# Substitutions at the Interface of a Minibinder and a YopX-Domain Protein

The target is a YopX protein domain-containing protein from Bacillota.

Target sequence: MFRFIINATGKFHSGSLIYYKEEDSFDFVPSRNADISLLVGYIHIGIDSETMTAQQVWGLYPCEGWVEKTLDIPSFIEGELIVEGDIQPGMTYRLDGSEKWTAKFNSQTGWVCIGESEIIKSDTIIKFAENTIAVINDSKLKSLWLKPELE

Starting minibinder, the first incumbent: GNERRRFEGYDFEFMPGGLVRVTKGSDSVVFQVNPRGEVTIAEGEPVFDFAFAKKAFRVLRRLLKALQ

Computed backbone of the complex, before any changes:
């Protein structure tokens, strides 16, 4: 089981989040140093084992199944997303149940929400990388909000 | 033996259970692939260079589409 802890540093990992239609995938460039991977469905969250912080997201998410929806991006803080759990460098772990998550897309703003799109007052919302937001409640990941450049 | 291919300068070894080893030079990574071509890093297979894994992932996706 993984716990997600927020450290409100006011900083996030700069770069470009890209969606490549040819490979049906997200990528973050330049690649950040990460040596642990956490699967959210077929998306990888890269984690740096020295800091235990999330660095970037990448991986497969075919846009064919995205459901158009008017989404308001949530207000967020900028900081580090710390991942706690029995995890080791070099390894990939699955967030249990995330294979059932679906994506909603606001084509007017370019934001994609993977997971629960409703935001409640007890949620904490953190931008930890360029155009990359995580929604956390009770130390659990509820959703990822991504605004990729389309290529 | 296992089926092997070379594509875009990468070597691919298709192994039982939907596993695919992708190699270029001294770098290597193993992916899990399902019949629909969905790809993740294989759980239980260590990764030593995640930047390489990201590049290899995209090439493997292109190879799989070309084989369809």
């Amino acid at each position: 089981m993984f716990r997600f802890i927020i450290n409100a540093t006011g900083k996030f990992h700069s770069g470009s989040l890209i969606y490549y239609k040819e490979e049906d995938s997200f990528d973050f460039v330049p690649s950040r140093n990460a040596d642990i991977s956490l699967l959210v469905g077929y998306i990888h969250i890269g984690i740096d084992s020295e800091t235990m912080t999330a660095q970037q997201v990448w991986g497969l998410y075919p846009c064919e199944g995205w459901v158009e929806k008017t989404l308001d991006i949530p207000s967020f803080i900028e900081g580090e997303l710390i991942v706690e759990g029995d995890i080791q460098p070099g390894m990939t772990y699955r967030l249990d149940g995330s294979e059932k998550w679906t994506a909603k897309f606001n084509s007017q703003t370019g934001w994609v929400c993977i997971g629960e799109s409703e935001i409640i007052k007890s949620d904490t919302i953190i931008k930890f990388a360029e155009n990359t937001i995580a929604v956390i409640n009770d130390s659990k990941l509820k959703s990822l909000w991504l605004k990729p450049e389309l290529e | 033996g296992n089926e092997r291919r070379r594509f875009e300068g990468y070597d691919f070894e298709f192994m039982p259970g939907g596993l695919v080893r992708v190699t270029k030079g001294s770098d290597s990574v193993v992916f899990q692939v399902n019949p629909r071509g969905e790809v993740t890093i294989a759980e239980g297979e260590p990764v030593f260079d995640f930047a390489f894994a990201k590049k290899a992932f995209r090439v493997l996706r292109r190879l799989l589409k070309a084989l369809q």

No binding was measured for this document; every structure and every outcome in it is a computed prediction.

## The helix along the acidic edge

The first trial combined three helix substitutions, Phe50→Leu, Arg62→His and Lys65→Phe. Of the two, the incumbent was predicted to be the better binder. Phe50 had lain against the target's Ala34, Asp35, Ile36 and Ser37, whereas Leu50 touched only Trp58. Arg62 had a salt bridge with the target's Glu23, which His62 replaced with a hydrogen bond. Lys65 had reached Glu22 and Asp24, but Phe65 held nothing steadily. Less positive charge beside acidic residues may have contributed, though the three effects cannot be separated.

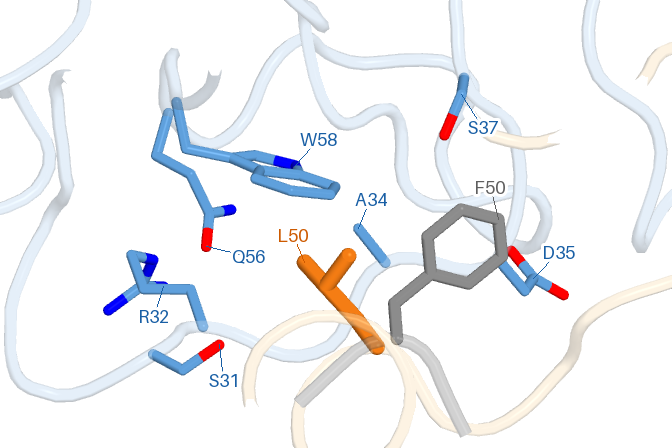
Phe50→Leu in close-up, with the old side chain in gray, the new one in orange and target residues, including Ala34, Asp35, Ser37 and Trp58, in blue. The close-ups each come from a single predicted structure, whose polar contacts are dashed; the discussion ignores those that don't recur across predictions.

The second trial made one helix substitution, Phe57→Glu. With it, the binder was predicted to rank far below the incumbent, which stayed in place. Phe57 had packed against the target's Ser25, Trp58, Gly59 and Leu60. The model could not place the variant reliably, so its new contacts are unknown. A charged side chain was probably a poor substitute for an aromatic one in this largely nonpolar spot.

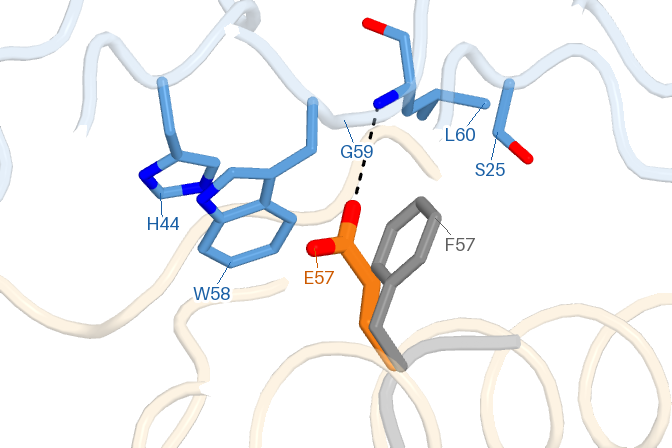
Phe57→Glu in close-up, with the target's Ser25, His44, Trp58, Gly59 and Leu60.

Next came Lys65→Arg, near the end of the helix. Under this substitution the interface was predicted to become weaker, and the incumbent was kept. Arg65 preserved both the hydrogen bond to the backbone of the target's Glu22 and the salt bridge with Asp24, and even added packing on Glu22. The binder's Arg62 lost its own packing there. Charge was unchanged, so these contacts do not readily explain the loss.

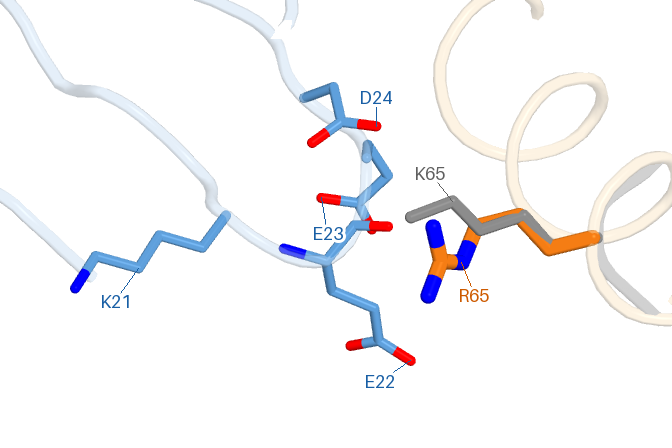
Lys65→Arg in close-up, with the target's Lys21, Glu22, Glu23 and Asp24.

The fourth trial tested Arg61→Tyr, also on the helix. Introducing it was predicted to leave binding about steady, and the incumbent did not change. Arg61 had bonded to the backbone of the target's Glu23 and formed a salt bridge with Asp24. Tyr61 instead packed on Glu23, Asp24 and Leu60 and hydrogen-bonded to Asp24. Nearby, the binder's Arg58 switched its salt bridge from Glu23 to Asp27, and Lys65 lost its own with Asp24. Tyrosine's aromatic surface and polar group may have made up for the missing charge.

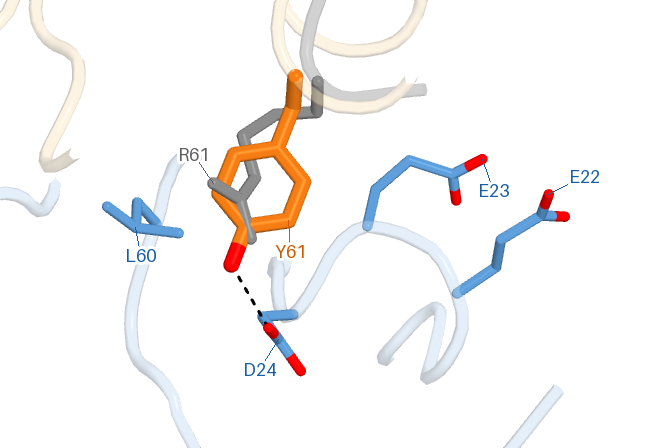
Arg61→Tyr in close-up, with the target's Glu22, Glu23, Asp24 and Leu60.

## The strand, the loop and the helix

The fifth trial moved to the binder's last strand with Glu38→Lys. Of the two designs, neither was predicted to be clearly better, so the incumbent remained. Glu38 had hydrogen-bonded to the target's Tyr42 while packing on Tyr42 and Leu60. Lys38 kept the packing and lost the bond, which suggests that this bond contributed little.

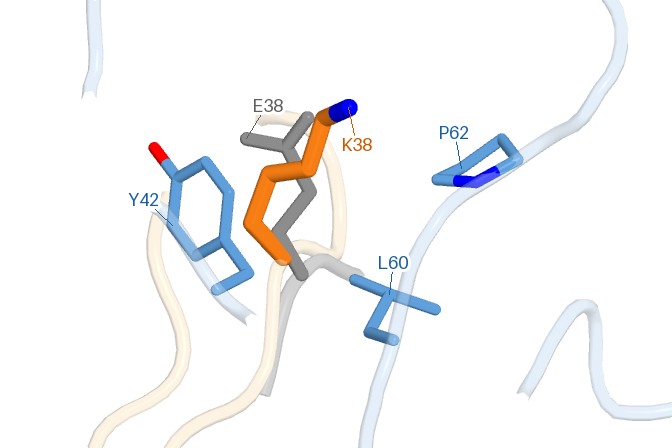
Glu38→Lys in close-up, with the target's Tyr42, Leu60 and Pro62.

The sixth trial joined Glu43→Gly in the loop to Lys54→Tyr and Phe57→Leu on the helix. With all three, the binder was predicted to rank far below the incumbent, which was retained. Glu43 had paired with the target's Arg94. Lys54 had formed a salt bridge with Asp27, hydrogen bonds to Ser31, Gln56 and the backbone of Phe28, and packing on Trp58. Phe57 had filled the space by Ser25, Trp58, Gly59 and Leu60. The variant had no trustworthy pose. Two charged partners were removed at once, a plausible cause, but no single substitution can be blamed.

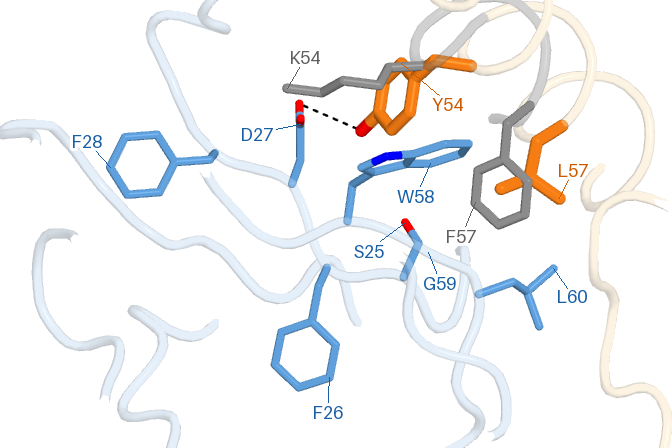
Lys54→Tyr and Phe57→Leu in close-up, with target residues including Ser25, Asp27, Phe28, Trp58 and Leu60.

The seventh trial trimmed a loop residue, Val47→Ala. Under it, the interface was predicted to become far weaker, and the incumbent stood. The backbone-to-backbone hydrogen bond with the target's Gly90 survived. The binder's Pro46 lost its packing on Met91, while Phe50 gained contact with Gly46. Such modest shifts do not account for so large a drop.

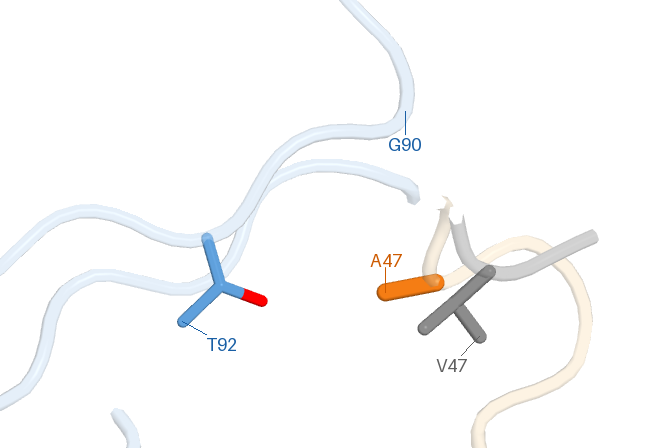
Val47→Ala in close-up, with the target's Gly90 and Thr92.

The eighth trial returned to the helix with Arg61→Gly. The prediction was looser binding, and the incumbent was unchanged. Arginine's bonds to the target's Glu23 and Asp24 disappeared, leaving only marginal contact with Glu22, Glu23 and Leu60. Elsewhere, the binder's Glu38 lost its hydrogen bond to Tyr42, and Pro46 lost Met91. Glycine has no side chain to offer this surface, which probably contributed.

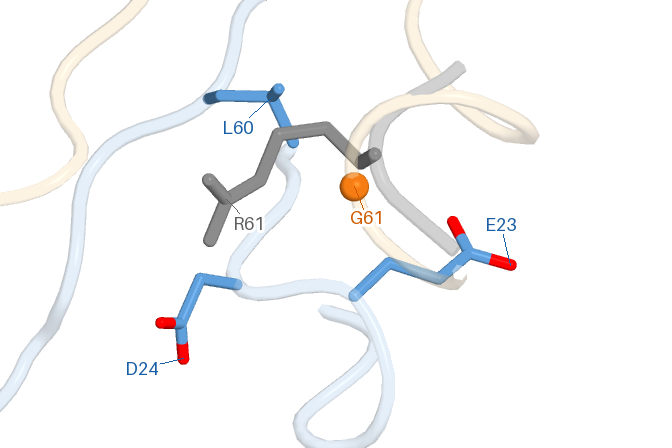
Arg61→Gly in close-up, with the target's Glu23, Asp24 and Leu60.

## The loop beside Met91

The ninth trial changed a loop glycine, Gly44→Ser. Neither design was predicted to be the better binder, and the incumbent stayed. Gly44 had only grazed the target's Met91, and Ser44 made no steady contact. Its neighbors Glu43, Pro46 and Phe48 gained packing on Thr92, Gly90 and Pro89, respectively, with no predicted benefit overall.

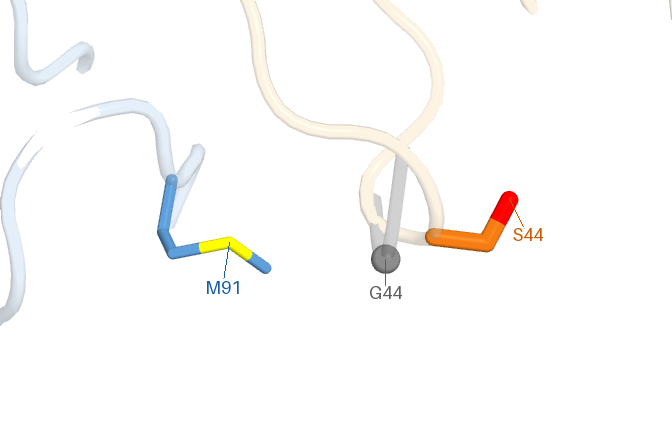
Gly44→Ser in close-up, with the target's Met91.

The tenth trial reversed a charge in the same loop, Glu45→Lys. With it, the binder was predicted to rank above the incumbent, so Lys45 was carried forward. Both side chains made only marginal contact with the target's Gly90 and Met91. The contacts therefore do not explain the gain, although the reversed charge may act over a longer distance.

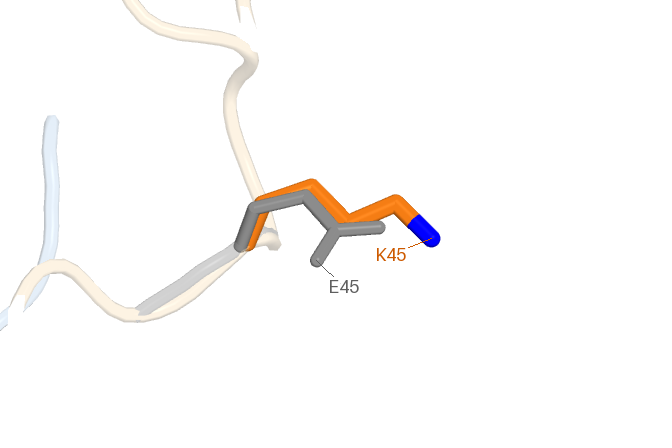
Glu45→Lys in close-up, with no target residue near enough to be drawn.

The eleventh trial built on that incumbent with Glu43→Ile and Gly44→Gln in the loop and Arg62→Phe on the helix. Under the trio, the interface was predicted to become far weaker, and the Lys45 design remained the incumbent. Glu43 had been close to the target's Thr92 and Arg94, Gly44 had grazed Met91, and Arg62 had formed a salt bridge with Glu23. No reliable pose emerged. Losing charge at positions 43 and 62 may have hurt, but the trial does not separate them.

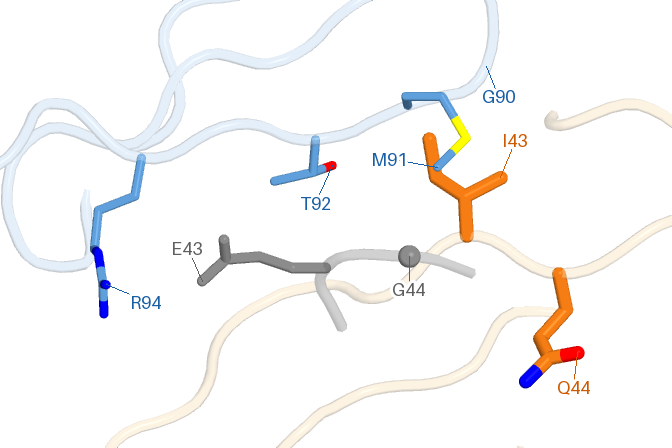
Glu43→Ile and Gly44→Gln in close-up, laid onto the earlier design's pose, with the target's Gly90, Met91, Thr92 and Arg94.

## The helix and its central lysine

The twelfth trial lengthened a helix side chain, Ala51→Lys. Introducing it was predicted to give about the same binding, so Ala51 was kept. Alanine had only brushed the target's Ser31, while Lys51 packed on Ser31 and hydrogen-bonded to Asn33. Holding a long, flexible side chain in place may have cost about as much as the contacts returned.

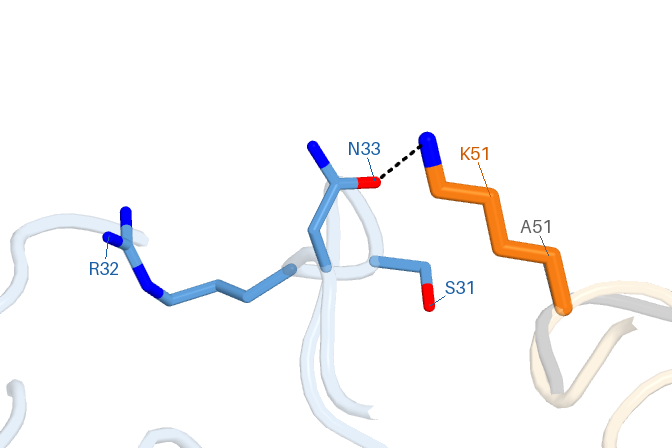
Ala51→Lys in close-up, with the target's Ser31, Arg32 and Asn33.

The thirteenth trial tested Lys54→Gln at the middle of the helix. Of the two, the incumbent was predicted to bind better. Gln54 still packed on the target's Trp58 and hydrogen-bonded to Asp27, but the salt bridge was gone, as were the bonds to Phe28's backbone, Ser31 and Gln56. The binder's Arg58 formed a salt bridge with Asp27 instead. Glutamine is neutral, so the lost charge is a likely reason.

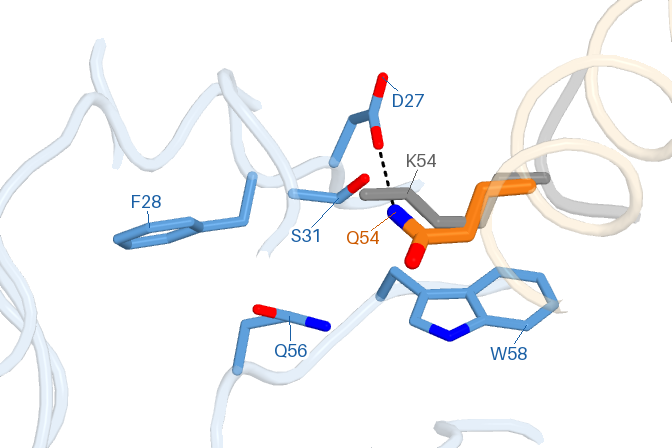
Lys54→Gln in close-up, with the target's Asp27, Phe28, Ser31, Gln56 and Trp58.

The fourteenth trial paired Thr40→Trp on the strand with Arg58→Lys and Arg62→Tyr on the helix. With these, the binder was predicted to rank far below the incumbent, which did not change. Trp40 packed on the target's Leu39 and Tyr42, just as threonine had. Lys58 kept a salt bridge with Glu23 and added one with Asp27, but lost Tyr20. Tyr62 kept only a hydrogen bond and packing at Glu23. The binder's Lys65 also lost its salt bridge with Asp24. Weaker charge pairing may have played a part, with no one substitution singled out.

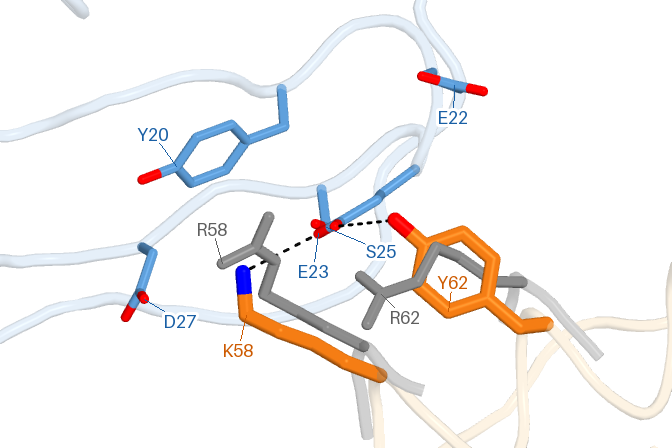
Arg58→Lys and Arg62→Tyr in close-up, with the target's Tyr20, Glu22, Glu23, Ser25 and Asp27.

The fifteenth trial was Phe57→Met. Under it, the interface was predicted to become weaker, and Phe57 was retained. Met57 still packed on the target's Trp58, Gly59 and Leu60 but no longer on Ser25. The binder's Lys54 also lost its hydrogen bonds to Phe28's backbone and Gln56. Methionine is nonpolar but not aromatic, which suggests that the ring itself mattered.

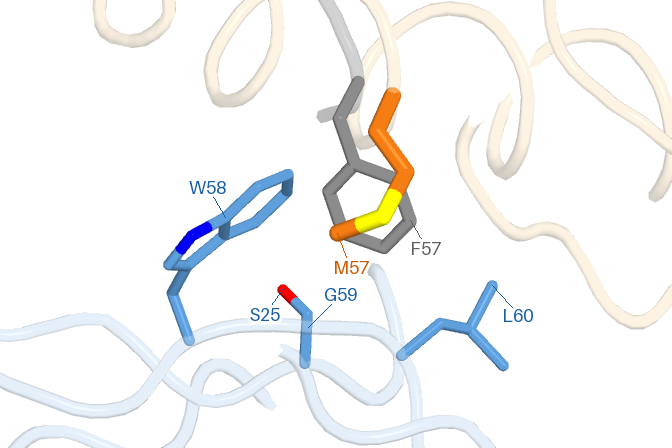
Phe57→Met in close-up, with the target's Ser25, Trp58, Gly59 and Leu60.

## Strand and helix together

The sixteenth trial shortened a strand residue, Thr40→Ala. Introducing it was predicted to tighten binding, and Ala40 joined Lys45 in the new incumbent. Threonine had packed on the target's Leu39 and Tyr42, while alanine kept only Leu39. Fewer contacts do not explain a gain, though a small nonpolar side chain evidently suited the model here.

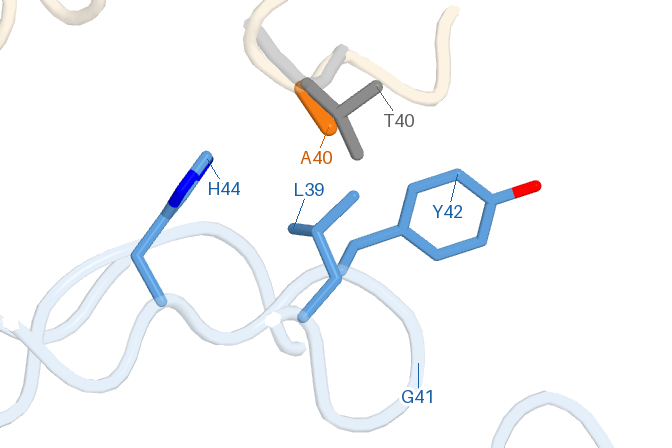
Thr40→Ala in close-up, with the target's Leu39, Gly41, Tyr42 and His44.

The seventeenth trial was Lys54→Arg. Neither design was predicted to be the better binder, so the lysine stayed. Arg54 kept the salt bridge with the target's Asp27, the bonds to Phe28's backbone and Ser31, and the packing on Trp58, losing only the bond to Gln56. Keeping the positive charge probably kept binding level.

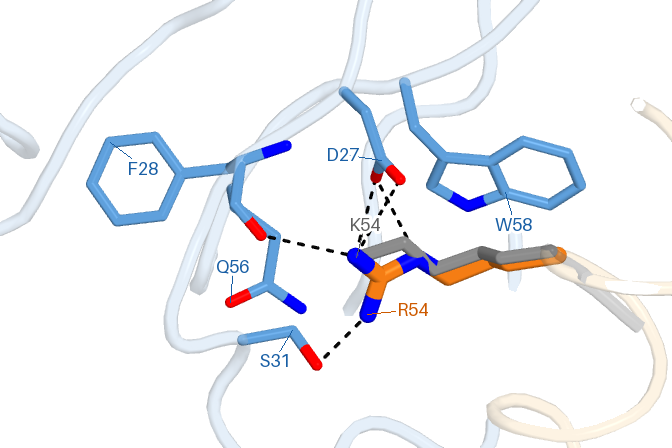
Lys54→Arg in close-up, with the target's Asp27, Phe28, Ser31, Gln56 and Trp58.

The eighteenth trial combined Asn34→Thr on a neighboring strand with Phe50→Tyr and Arg61→Val on the helix. With all three, the binder was predicted to rank above the incumbent, and all were carried forward. Thr34 packed on the target's Tyr42, where asparagine had hydrogen-bonded. Tyr50 stayed against Ala34 and Asp35, reached Gly46 and Trp58, and gained hydrogen bonds to Ser37 and Trp58. Val61 kept only packing on Glu23. Tyrosine's added polar group may have helped, but the gain belongs to the set.

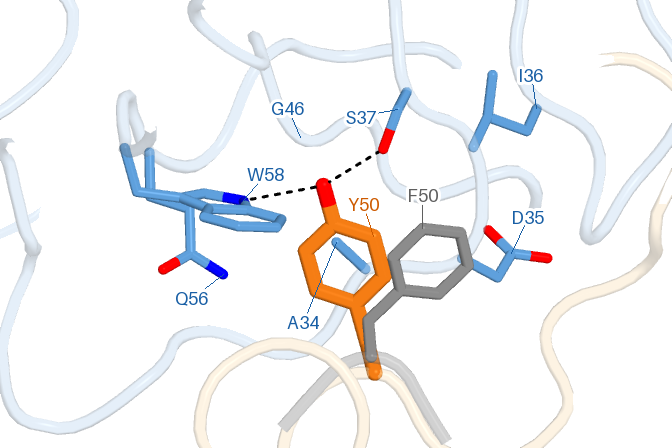
Phe50→Tyr in close-up, with target residues including Ala34, Asp35, Ser37, Gly46 and Trp58.

The nineteenth trial joined Val39→Leu on the strand to Glu43→Asp and Pro46→Thr in the loop. Under them, the interface was predicted to become weaker, and the incumbent held. Leu39 packed on the target's Leu60, which valine had only grazed. Asp43 lost the salt bridge with Arg94, and Thr46 lost the packing on Met91. Aspartate's shorter side chain may explain the lost pairing, but the trial does not isolate it.

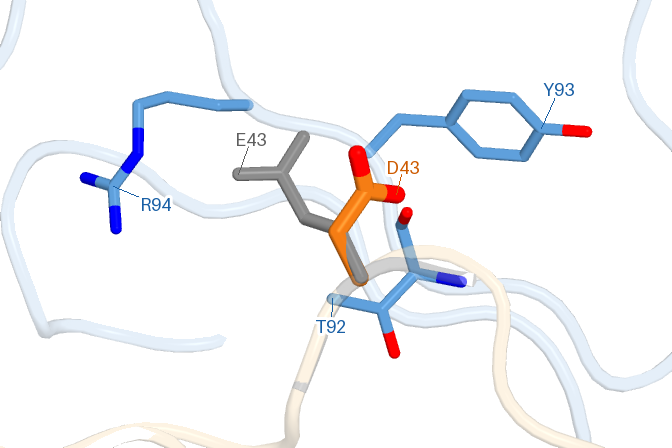
Glu43→Asp in close-up, with the target's Thr92, Tyr93 and Arg94.

The overall best was therefore the design from the eighteenth trial, carrying Thr34, Ala40, Lys45, Tyr50 and Val61. It was predicted to bind far better than the starting design.

Final design: GNERRRFEGYDFEFMPGGLVRVTKGSDSVVFQVTPRGEVAIAEGKPVFDYAFAKKAFRVLVRLLKALQ

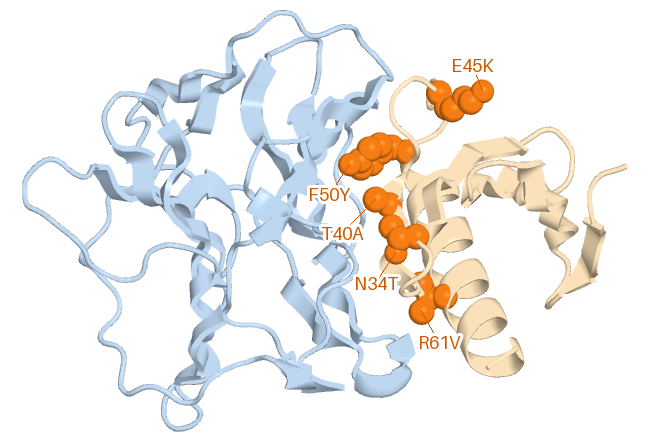
The whole final complex, with the target in pale blue, the binder in pale orange and the side chains that differ from the start as orange spheres.

## What this target wants from a binder

The predictions favor a helix that combines one aromatic anchor with well-placed positive charge. Position 57 should stay phenylalanine, against the target's Ser25, Trp58, Gly59 and Leu60: glutamate and methionine each lost alone, and leucine appeared in a losing set. Position 54 wants a long, positively charged side chain for Asp27. Arginine matched lysine there, while glutamine fell behind.

Along the target's Glu22, Glu23 and Asp24, the predictions favor keeping Arg58, Arg62 and Lys65. The evidence for the two arginines comes only from combined substitutions, and at position 65 even arginine was worse than lysine. Position 61 is more forgiving: tyrosine held level and valine sat in a winning set, but glycine lost. At position 50, tyrosine belonged to a winning set and leucine to a losing one, which hints at an aromatic side chain with a polar group.

On the strand, a small alanine at position 40 is favored, and position 38 tolerates either charge. In the loop, Val47 should be left alone and lysine is favored at position 45, though the contacts explain neither result. Glu43, facing the target's Arg94, and Pro46, facing Met91, look worth keeping, but neither was tested alone.

What to avoid is a charge in place of Phe57, a neutral side chain at position 54, and the assumption that more contacts mean better binding. Lys51 added contacts without a predicted gain, while Ala40 gave one up and was predicted to improve the design.